The starting design was a 120-residue nanobody directed against a Uma2 family endonuclease from Bradyrhizobium. All structures and all gains or losses in binding were computed, and none was checked by experiment. Residues are numbered sequentially along each chain, not by an antibody scheme.

Target sequence: MLWPAPEGHNVICSNVQTAFVPAGKKKGCRTASSDTAVQTGPDTIRYPDVVVDCGPPNAAAMTASNPTLIVEVSSPGTAVFDYQERLGEYQDLKSVDTVIQIESEIALVKVHRRQEDGRWTEEKFEEFDVAIPLPTLGTSITLNEIYDTLDVRPRPRLQIVRSDHTPR

Starting design: QVQLQESGGGLVQPGGSLRLSCAASGSKISDQFMGWYRQDPGKGRELVALITDDDRTHYAGSVKGRFTISRDNAKNTVYLEMSSLKPEDTAVYYCNAMSYNKGRGLKRFWGQGTQVTVSS

Predicted complex (target, then binder):
Amino acid sequence: MLWPAPEGHNVICSNVQTAFVPAGKKKGCRTASSDTAVQTGPDTIRYPDVVVDCGPPNAAAMTASNPTLIVEVSSPGTAVFDYQERLGEYQDLKSVDTVIQIESEIALVKVHRRQEDGRWTEEKFEEFDVAIPLPTLGTSITLNEIYDTLDVRPRPRLQIVRSDHTPR
Amino acid sequence: QVQLQESGGGLVQPGGSLRLSCAASGSKISDQFMGWYRQDPGKGRELVALITDDDRTHYAGSVKGRFTISRDNAKNTVYLEMSSLKPEDTAVYYCNAMSYNKGRGLKRFWGQGTQVTVSS
Repeated sequence: MLWPAPEGHNVICSNVQTAFVPAGKKKGCRTASSDTAVQTGPDTIRYPDVVVDCGPPNAAAMTASNPTLIVEVSSPGTAVFDYQERLGEYQDLKSVDTVIQIESEIALVKVHRRQEDGRWTEEKFEEFDVAIPLPTLGTSITLNEIYDTLDVRPRPRLQIVRSDHTPR
Repeated sequence: QVQLQESGGGLVQPGGSLRLSCAASGSKISDQFMGWYRQDPGKGRELVALITDDDRTHYAGSVKGRFTISRDNAKNTVYLEMSSLKPEDTAVYYCNAMSYNKGRGLKRFWGQGTQVTVSS
């Protein structure tokens, strides 16, 4: 991940944390920023943009104890190229049941959910007022909330005449 | 283990109203992420309305302003108040409950469905 990140990336992270903190607390979970490590392999550590940790609390710990829901927000730069590899690593963690991938420059959110049989499904959200159910947290979030205060454009679909930056 | 039973479906004229009920047993609905879905023949289930553990409500665009989801925790029941019904609202309506359990992960439960038919 590039550091420092663009304002758009950081605002999205703040919006997501604002939505998740109170819901996570009600479920006994902590919501943490990119300064909390998630160990994905014996020698592999990742720093997701947002992590919801539903494991036992330990204020001195540097690593999430039971990472349950992970959010990655895209940024301009080379780190973007390996987010599919990161997705696979997160999906291999048994505690993780949800991975959310948020595009920072267009209105696109992908939600990956672990099913009861262990397989993963992917759902794409592009409409600003459609609810993204987050039953692990007992709440929901819309693209309007994720992208609040930003002027992101709709996902391009062969609309080459102009870019539309009006948020909903 | 949550068990869900829908009721209140039936035949109604366009512009009419119905109230669907989803009675839950085996767990409190205050711990459940509740929703109503509907299914046309040959299509997947479509979200109609949802109510979260923290009482946020959301509606499909096609029903917004006409349908209201609510719950009564004392009766352990979720409702869908449907008004200004249109023929395109004709479907089987399913109650859905989801809950997260730290030891067992996310669990989903469905009712058996109740038919709503809007025709003159």

The nanobody sat with Phe33 of CDR1 against target Pro133, Leu134, Pro135, Gly138 and Thr139. Its CDR2 lay along the same stretch and formed salt bridges with target Lys27 and Glu145. Its CDR3 covered target Pro135 and Thr136 and reached Gln115 and Glu116. Each variant was made from, and compared with, the best design so far, called the baseline.

## Variant 1: Arg108 to Asn

Changing binder Arg108 to Asn left the design about as likely to bind, by the model. This CDR3 arginine had hydrogen-bonded to target Gln115 and, through its backbone, to Glu116, whereas asparagine held no lasting contact. Those bonds apparently added little in this pose, and the mutation was not kept.

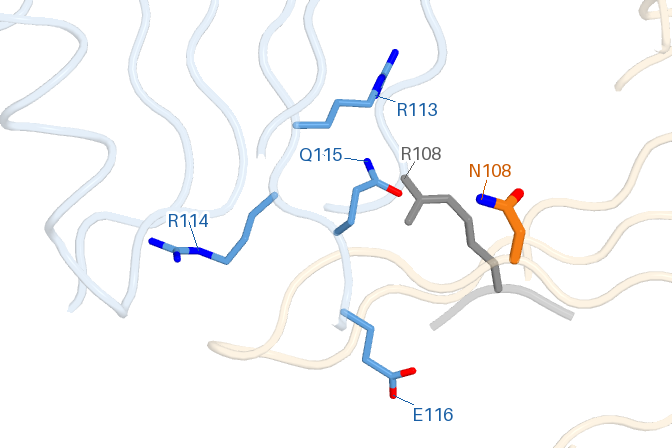
Arg108 to Asn, with the old side chain in gray, the new one in orange and target Arg113 through Glu116 in blue. In every panel, a dashed line is a polar contact in that particular model; only those that persist from model to model count as bonds in the text.

## Variant 2: Arg56 to Lys

Mutating Arg56 to Lys in CDR2 made no appreciable difference to predicted binding. Lysine kept the hydrogen bond to the backbone of target Ser140, lost the salt bridge with Glu145 and gained a hydrogen bond to Thr139. The exchange seemed roughly even, and the starting design remained the baseline.

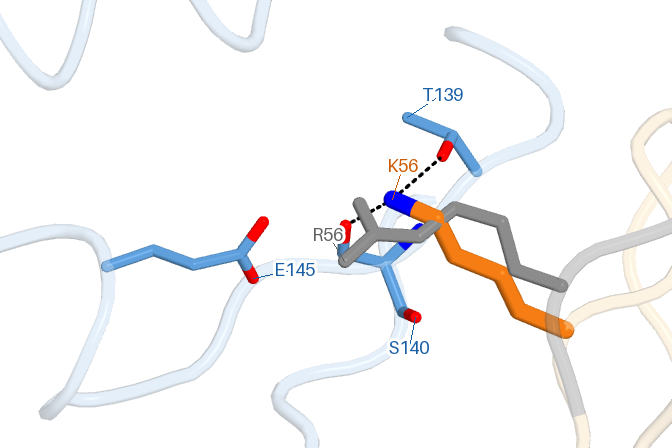
Arg56 to Lys beside target Thr139, Ser140 and Glu145.

## Variant 3: Thr52 to Leu, His58 to Asn

With Thr52 to Leu and His58 to Asn, both in CDR2, the nanobody was expected to be a stronger binder. Leucine rested on target Thr139, as threonine had. Histidine had touched target Ala131 and hydrogen-bonded to Ser140, while asparagine bonded to the backbone of Asp129 and Ala131 and lay against Val130 and Ala131.

A short amide is well suited to pairing with exposed backbone, which may explain the gain, although neither mutation was tested alone. The pose also shifted, breaking the salt bridge from binder Asp53 to target Lys27 and bringing binder Arg108 to target Glu123. Both mutations were carried forward.

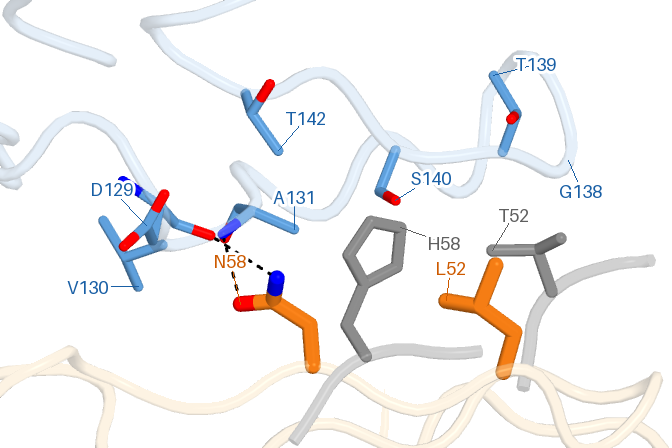
Thr52 to Leu and His58 to Asn, with target Asp129 through Ala131 and Gly138 through Ser140.

## Variant 4: Phe33 to Leu

Phe33 to Leu in CDR1 made the design less likely to bind, by the model. Leucine still reached target Pro135 and Gly138 but no longer Pro133, Leu134 or Thr139. Aromatic rings stack well against proline, and the smaller, branched side chain probably could not cover the same surface.

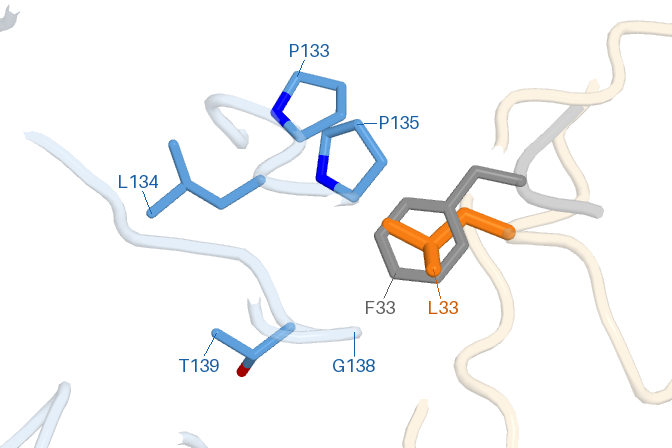
Phe33 to Leu against target Pro133, Leu134, Pro135, Gly138 and Thr139.

## Variant 5: Phe33 to Thr, Arg108 to Asn

A weaker binder was expected when Phe33 to Thr was combined with Arg108 to Asn. Threonine only grazed target Pro133 and left the rest of the ring's patch uncovered. Binder residue 108 exchanged its contacts with target Arg113 and Glu123 for a hydrogen bond to Gln115. Loss of the ring was a plausible cause, given variant 4, but this pair did not isolate it.

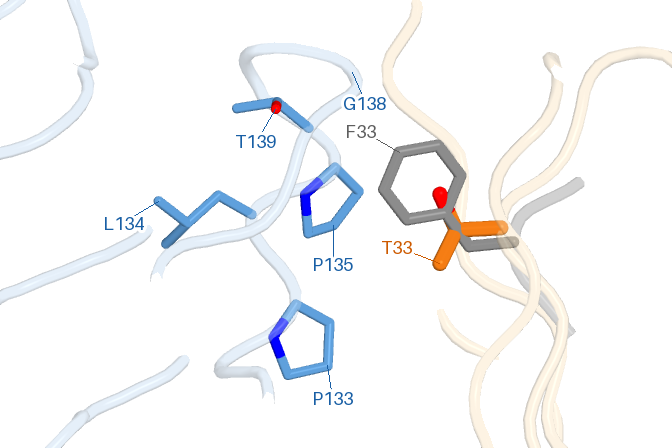
Phe33 to Thr with target Pro133 through Pro135, Gly138 and Thr139.

## Variant 6: Leu52 to Gln, Asn58 to Val

The variant carrying Leu52 to Gln and Asn58 to Val was far less likely to bind, by the model. Glutamine added a hydrogen bond to target Thr139, but valine only brushed Ala131 and Ser140, and the nanobody moved. Valine's side chain cannot hydrogen-bond, so losing the links to the target backbone may have been costly, as may placing a polar group at binder position 52.

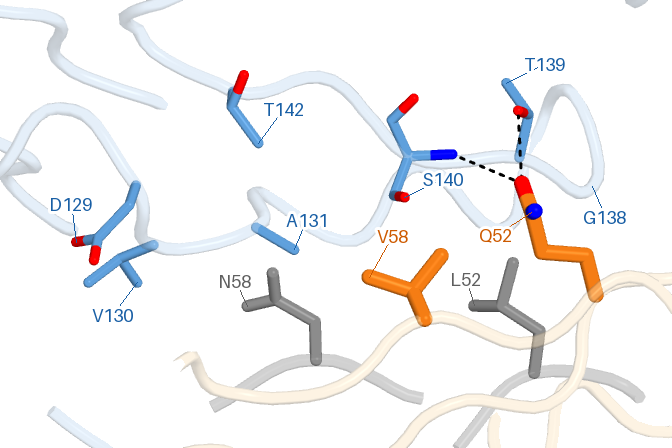
Leu52 to Gln and Asn58 to Val near target Asp129, Ala131, Thr139 and Ser140.

## Variant 7: Phe33 to Leu, Gly105 to Tyr

Together, Phe33 to Leu and Gly105 to Tyr were expected to weaken binding. Where glycine had made no stable contact, the CDR3 tyrosine lay against target Arg114, Gln115 and Glu116 in an altered pose. Leucine again reached only target Pro135 and Gly138. The added surface evidently did not make up for the missing phenylalanine.

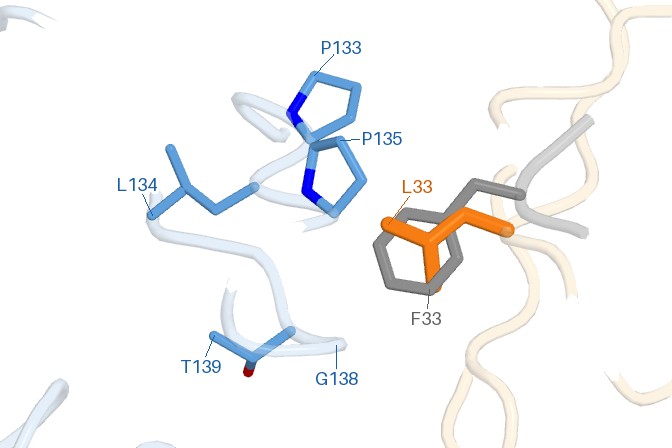
Phe33 to Leu facing target Pro133, Pro135 and Gly138.

## Variant 8: Leu52 to Phe

Changing binder Leu52 to Phe made binding far less likely, by the model. Leucine had rested on target Thr139, but the variant could not be placed reliably, so no new contacts could be read. The rigid ring may have been too bulky for this site.

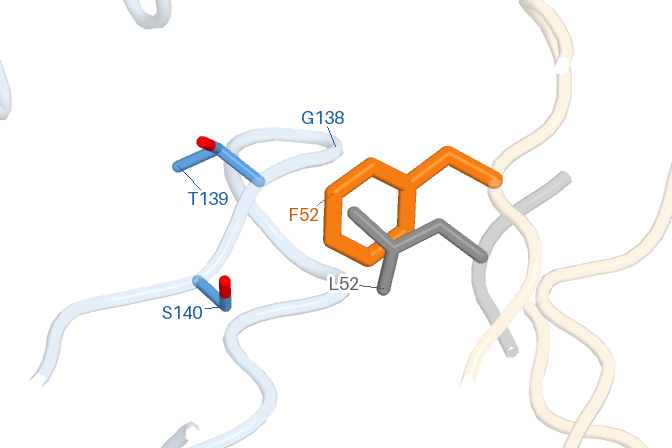
Leu52 to Phe with target Gly138, Thr139 and Ser140.

## Variant 9: Arg108 to Asn

Arg108 to Asn, now made alone on the variant 3 baseline, was expected to give a stronger binder. In this pose the arginine had formed a salt bridge with target Glu123 but also pressed against Arg113, another positive charge. Neutral asparagine settled against target Gln115, while binder Tyr37 and Phe109 gained contact with target Glu123 and Glu116, respectively.

Relief of charge repulsion would explain why the mutation helped here but not in variant 1, where the arginine had different neighbors. The result also pointed to binder Thr33 as the liability in variant 5. This design became the baseline.

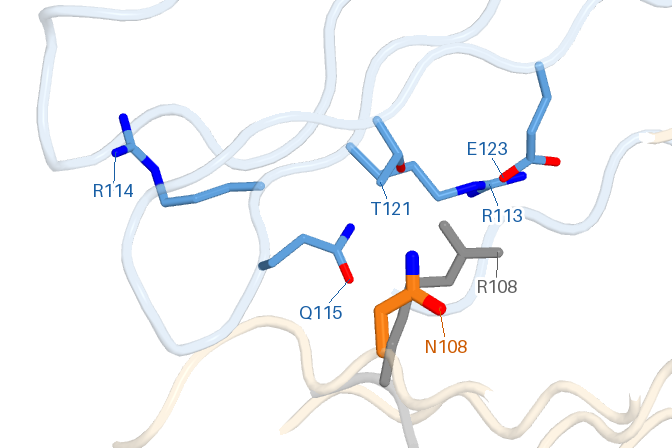
Arg108 to Asn among target Arg113, Gln115 and Glu123.

## Variant 10: Leu50 to Ala, Leu52 to Thr

Shortening the CDR2 side chains, Leu50 to Ala and Leu52 to Thr, was expected to yield a much weaker binder. Alanine lost leucine's contact with target Pro133. Threonine met target Thr139, where leucine had only skimmed Ser140. The pose changed and binder Phe33 slipped off target Pro135 and Gly138, suggesting that one or both leucines helped seat the nanobody.

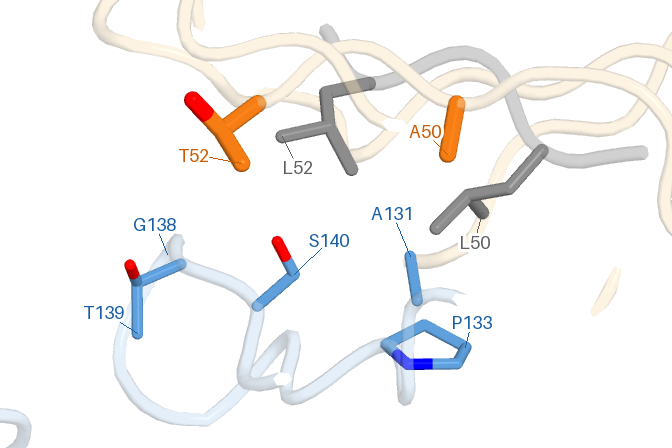
Leu50 to Ala and Leu52 to Thr beside target Pro133, Thr139 and Ser140.

## Variant 11: Tyr100 to Phe, Lys107 to Arg

With Tyr100 to Phe and Lys107 to Arg in CDR3, the design was more likely to bind, by the model. Tyrosine had lain on target Pro135 and Thr136. Phenylalanine sat against target Cys54, Thr68 and Thr136, and its backbone hydrogen-bonded to Lys27. Arginine preserved lysine's packing and salt bridge with target Glu116, and neighboring binder Asn108 gained hydrogen bonds to target Gln115 and Glu116.

Removing the hydroxyl may have let the ring find a better seat, though the effects of the mutations were not separated. Both entered the baseline.

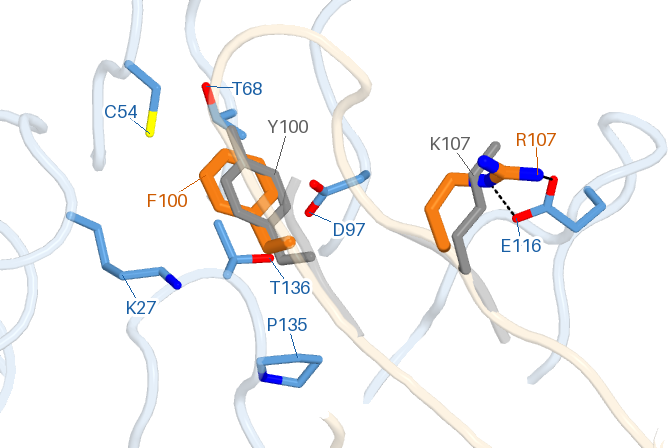
Tyr100 to Phe and Lys107 to Arg with target Lys27, Cys54, Thr68, Glu116 and Thr136.

## Variant 12: Leu106 to Gln, Phe109 to Asn

A much weaker binder was expected from Leu106 to Gln with Phe109 to Asn, both in CDR3. Leucine had covered target Asp97 and Pro135. Glutamine stayed on that proline and hydrogen-bonded to target Thr98, Arg113 and Thr136, while asparagine lost the ring's contact with Glu116. The pose shifted, and binder Leu47 left target Phe125 and Pro133. Polar groups must shed water to bond at an interface, so the new bonds probably did not repay the lost nonpolar packing.

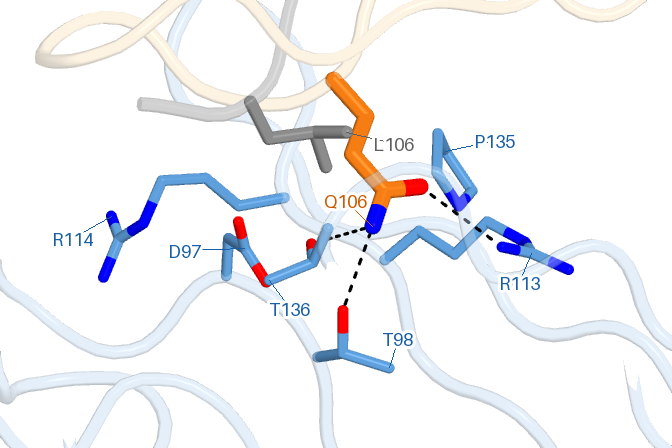
Leu106 to Gln among target Asp97, Thr98, Arg113, Pro135 and Thr136.

## Variant 13: Asn58 to Phe, Arg107 to Ala

By the model, Asn58 to Phe with Arg107 to Ala left the nanobody less likely to bind. Phenylalanine touched target Ala131 but could not replace the hydrogen bonds to the backbone, and alanine gave up the salt bridge with target Glu116. Either loss could have accounted for the decline.

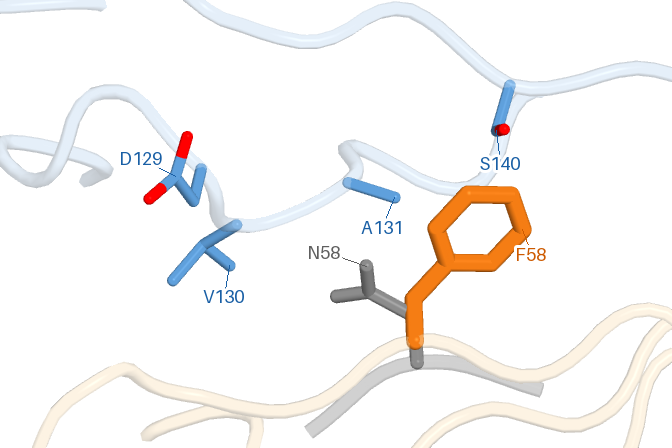
Asn58 to Phe beside target Asp129, Val130, Ala131 and Ser140.

## Variant 14: Leu52 to Asp

Binder Leu52 to Asp was expected to weaken binding greatly. Neither side chain made more than a glancing contact, so local contacts did not explain the size of the drop. The nanobody did shift, separating its Leu47 from target Phe125 and Pro133 and its Asn58 from target Asp129. A charge here may have disfavored the baseline pose.

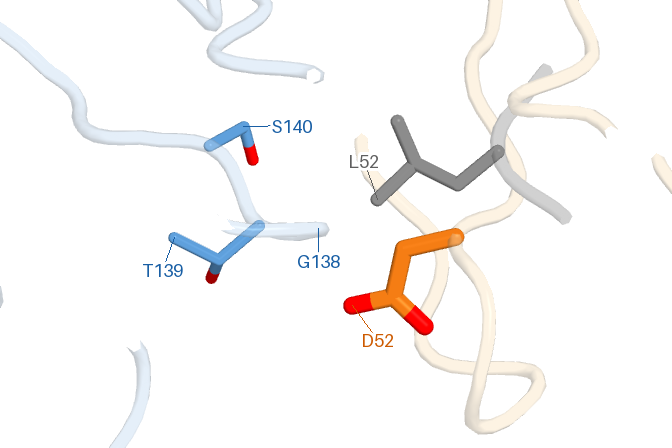
Leu52 to Asp near target Gly138, Thr139 and Ser140.

## Variant 15: Phe33 to Leu

On the variant 11 baseline, Phe33 to Leu again made binding less likely, by the model. Leucine kept target Pro135 and Gly138 but lost Pro133 and Thr139. The preference for the ring had outlasted the changes in CDR3, consistent with a need to span both prolines.

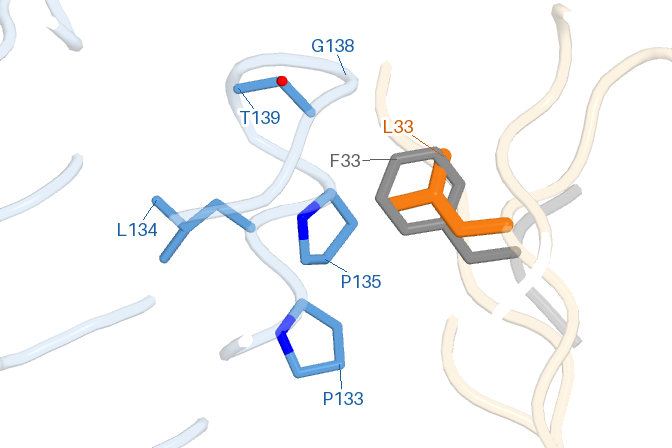
Phe33 to Leu over target Pro133, Pro135, Gly138 and Thr139.

## Variant 16: Phe100 to Ile, Lys102 to Asn

The CDR3 pair Phe100 to Ile and Lys102 to Asn was expected to produce a weaker binder. Isoleucine lay against target Asp97 and Pro135, away from the ring's site at Cys54, Thr68 and Thr136. Lysine had touched target Gly28 and Cys54 and bonded to the Gly28 backbone, whereas asparagine found no stable partner. The shorter side chains apparently could not reach this edge of the site.

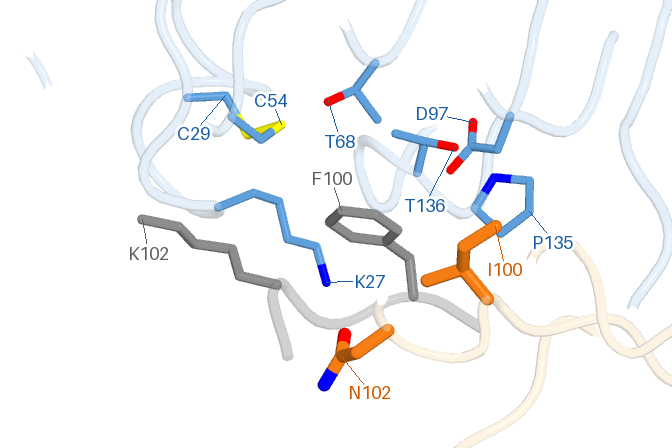
Phe100 to Ile and Lys102 to Asn with target Cys54, Thr68, Asp97, Pro135 and Thr136.

## Variant 17: Arg56 to Lys, Asn58 to Arg

Combining Arg56 to Lys with Asn58 to Arg made the design far less likely to bind, by the model. Binder residue 56 lost only a faint contact with target Thr139. The new Arg58 leaned on target Ala131 without asparagine's hydrogen bonds to the backbone. That loss was the likelier cause, since Arg56 to Lys had been neutral in variant 2, albeit in an earlier pose.

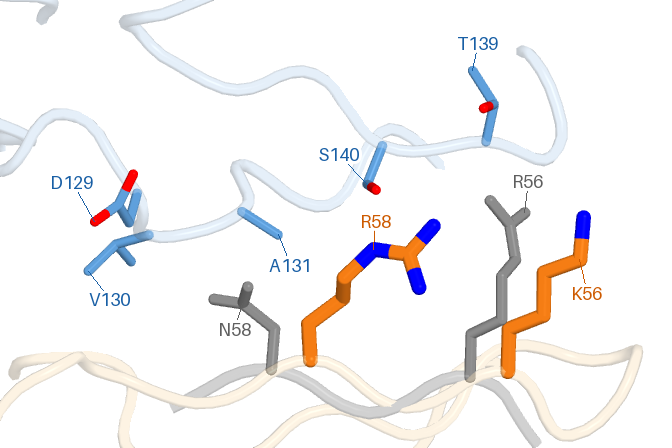
Arg56 to Lys and Asn58 to Arg near target Asp129 through Ala131, Thr139 and Ser140.

## The final design and the target's preferences

The best design was variant 11, which carried Thr52 to Leu, His58 to Asn, Tyr100 to Phe, Lys107 to Arg and Arg108 to Asn. It was expected to be a much stronger binder than the starting design, and its interface was predicted with confidence.

Final design: QVQLQESGGGLVQPGGSLRLSCAASGSKISDQFMGWYRQDPGKGRELVALILDDDRTNYAGSVKGRFTISRDNAKNTVYLEMSSLKPEDTAVYYCNAMSFNKGRGLRNFWGQGTQVTVSS

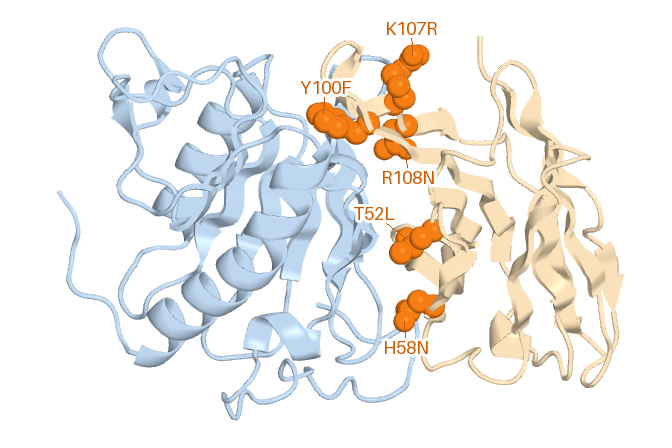
The final complex, with the target in pale blue, the binder in pale orange and the side chains that differ from the start as orange spheres.

The predictions favored a nonpolar core over target Pro133 and Pro135, formed by an aromatic ring at binder position 33 together with Leu50, Met98, Leu106 and framework Leu47. In CDR2 they favored a small amide at position 58, paired with the backbone of target Asp129 and Ala131. They also favored leucine at binder position 52, which touched little but tolerated neither phenylalanine nor aspartate.

In CDR3, the favored arrangement placed phenylalanine at position 100 and lysine at 102 near target Cys54. A positive side chain at binder position 107 faced target Glu116, and neutral asparagine at binder position 108 avoided a like charge beside target Arg113. The predictions disfavored shrinking binder Phe33, as well as combinations that replaced binder Asn58 or traded nonpolar packing for polar groups, even when new hydrogen bonds appeared.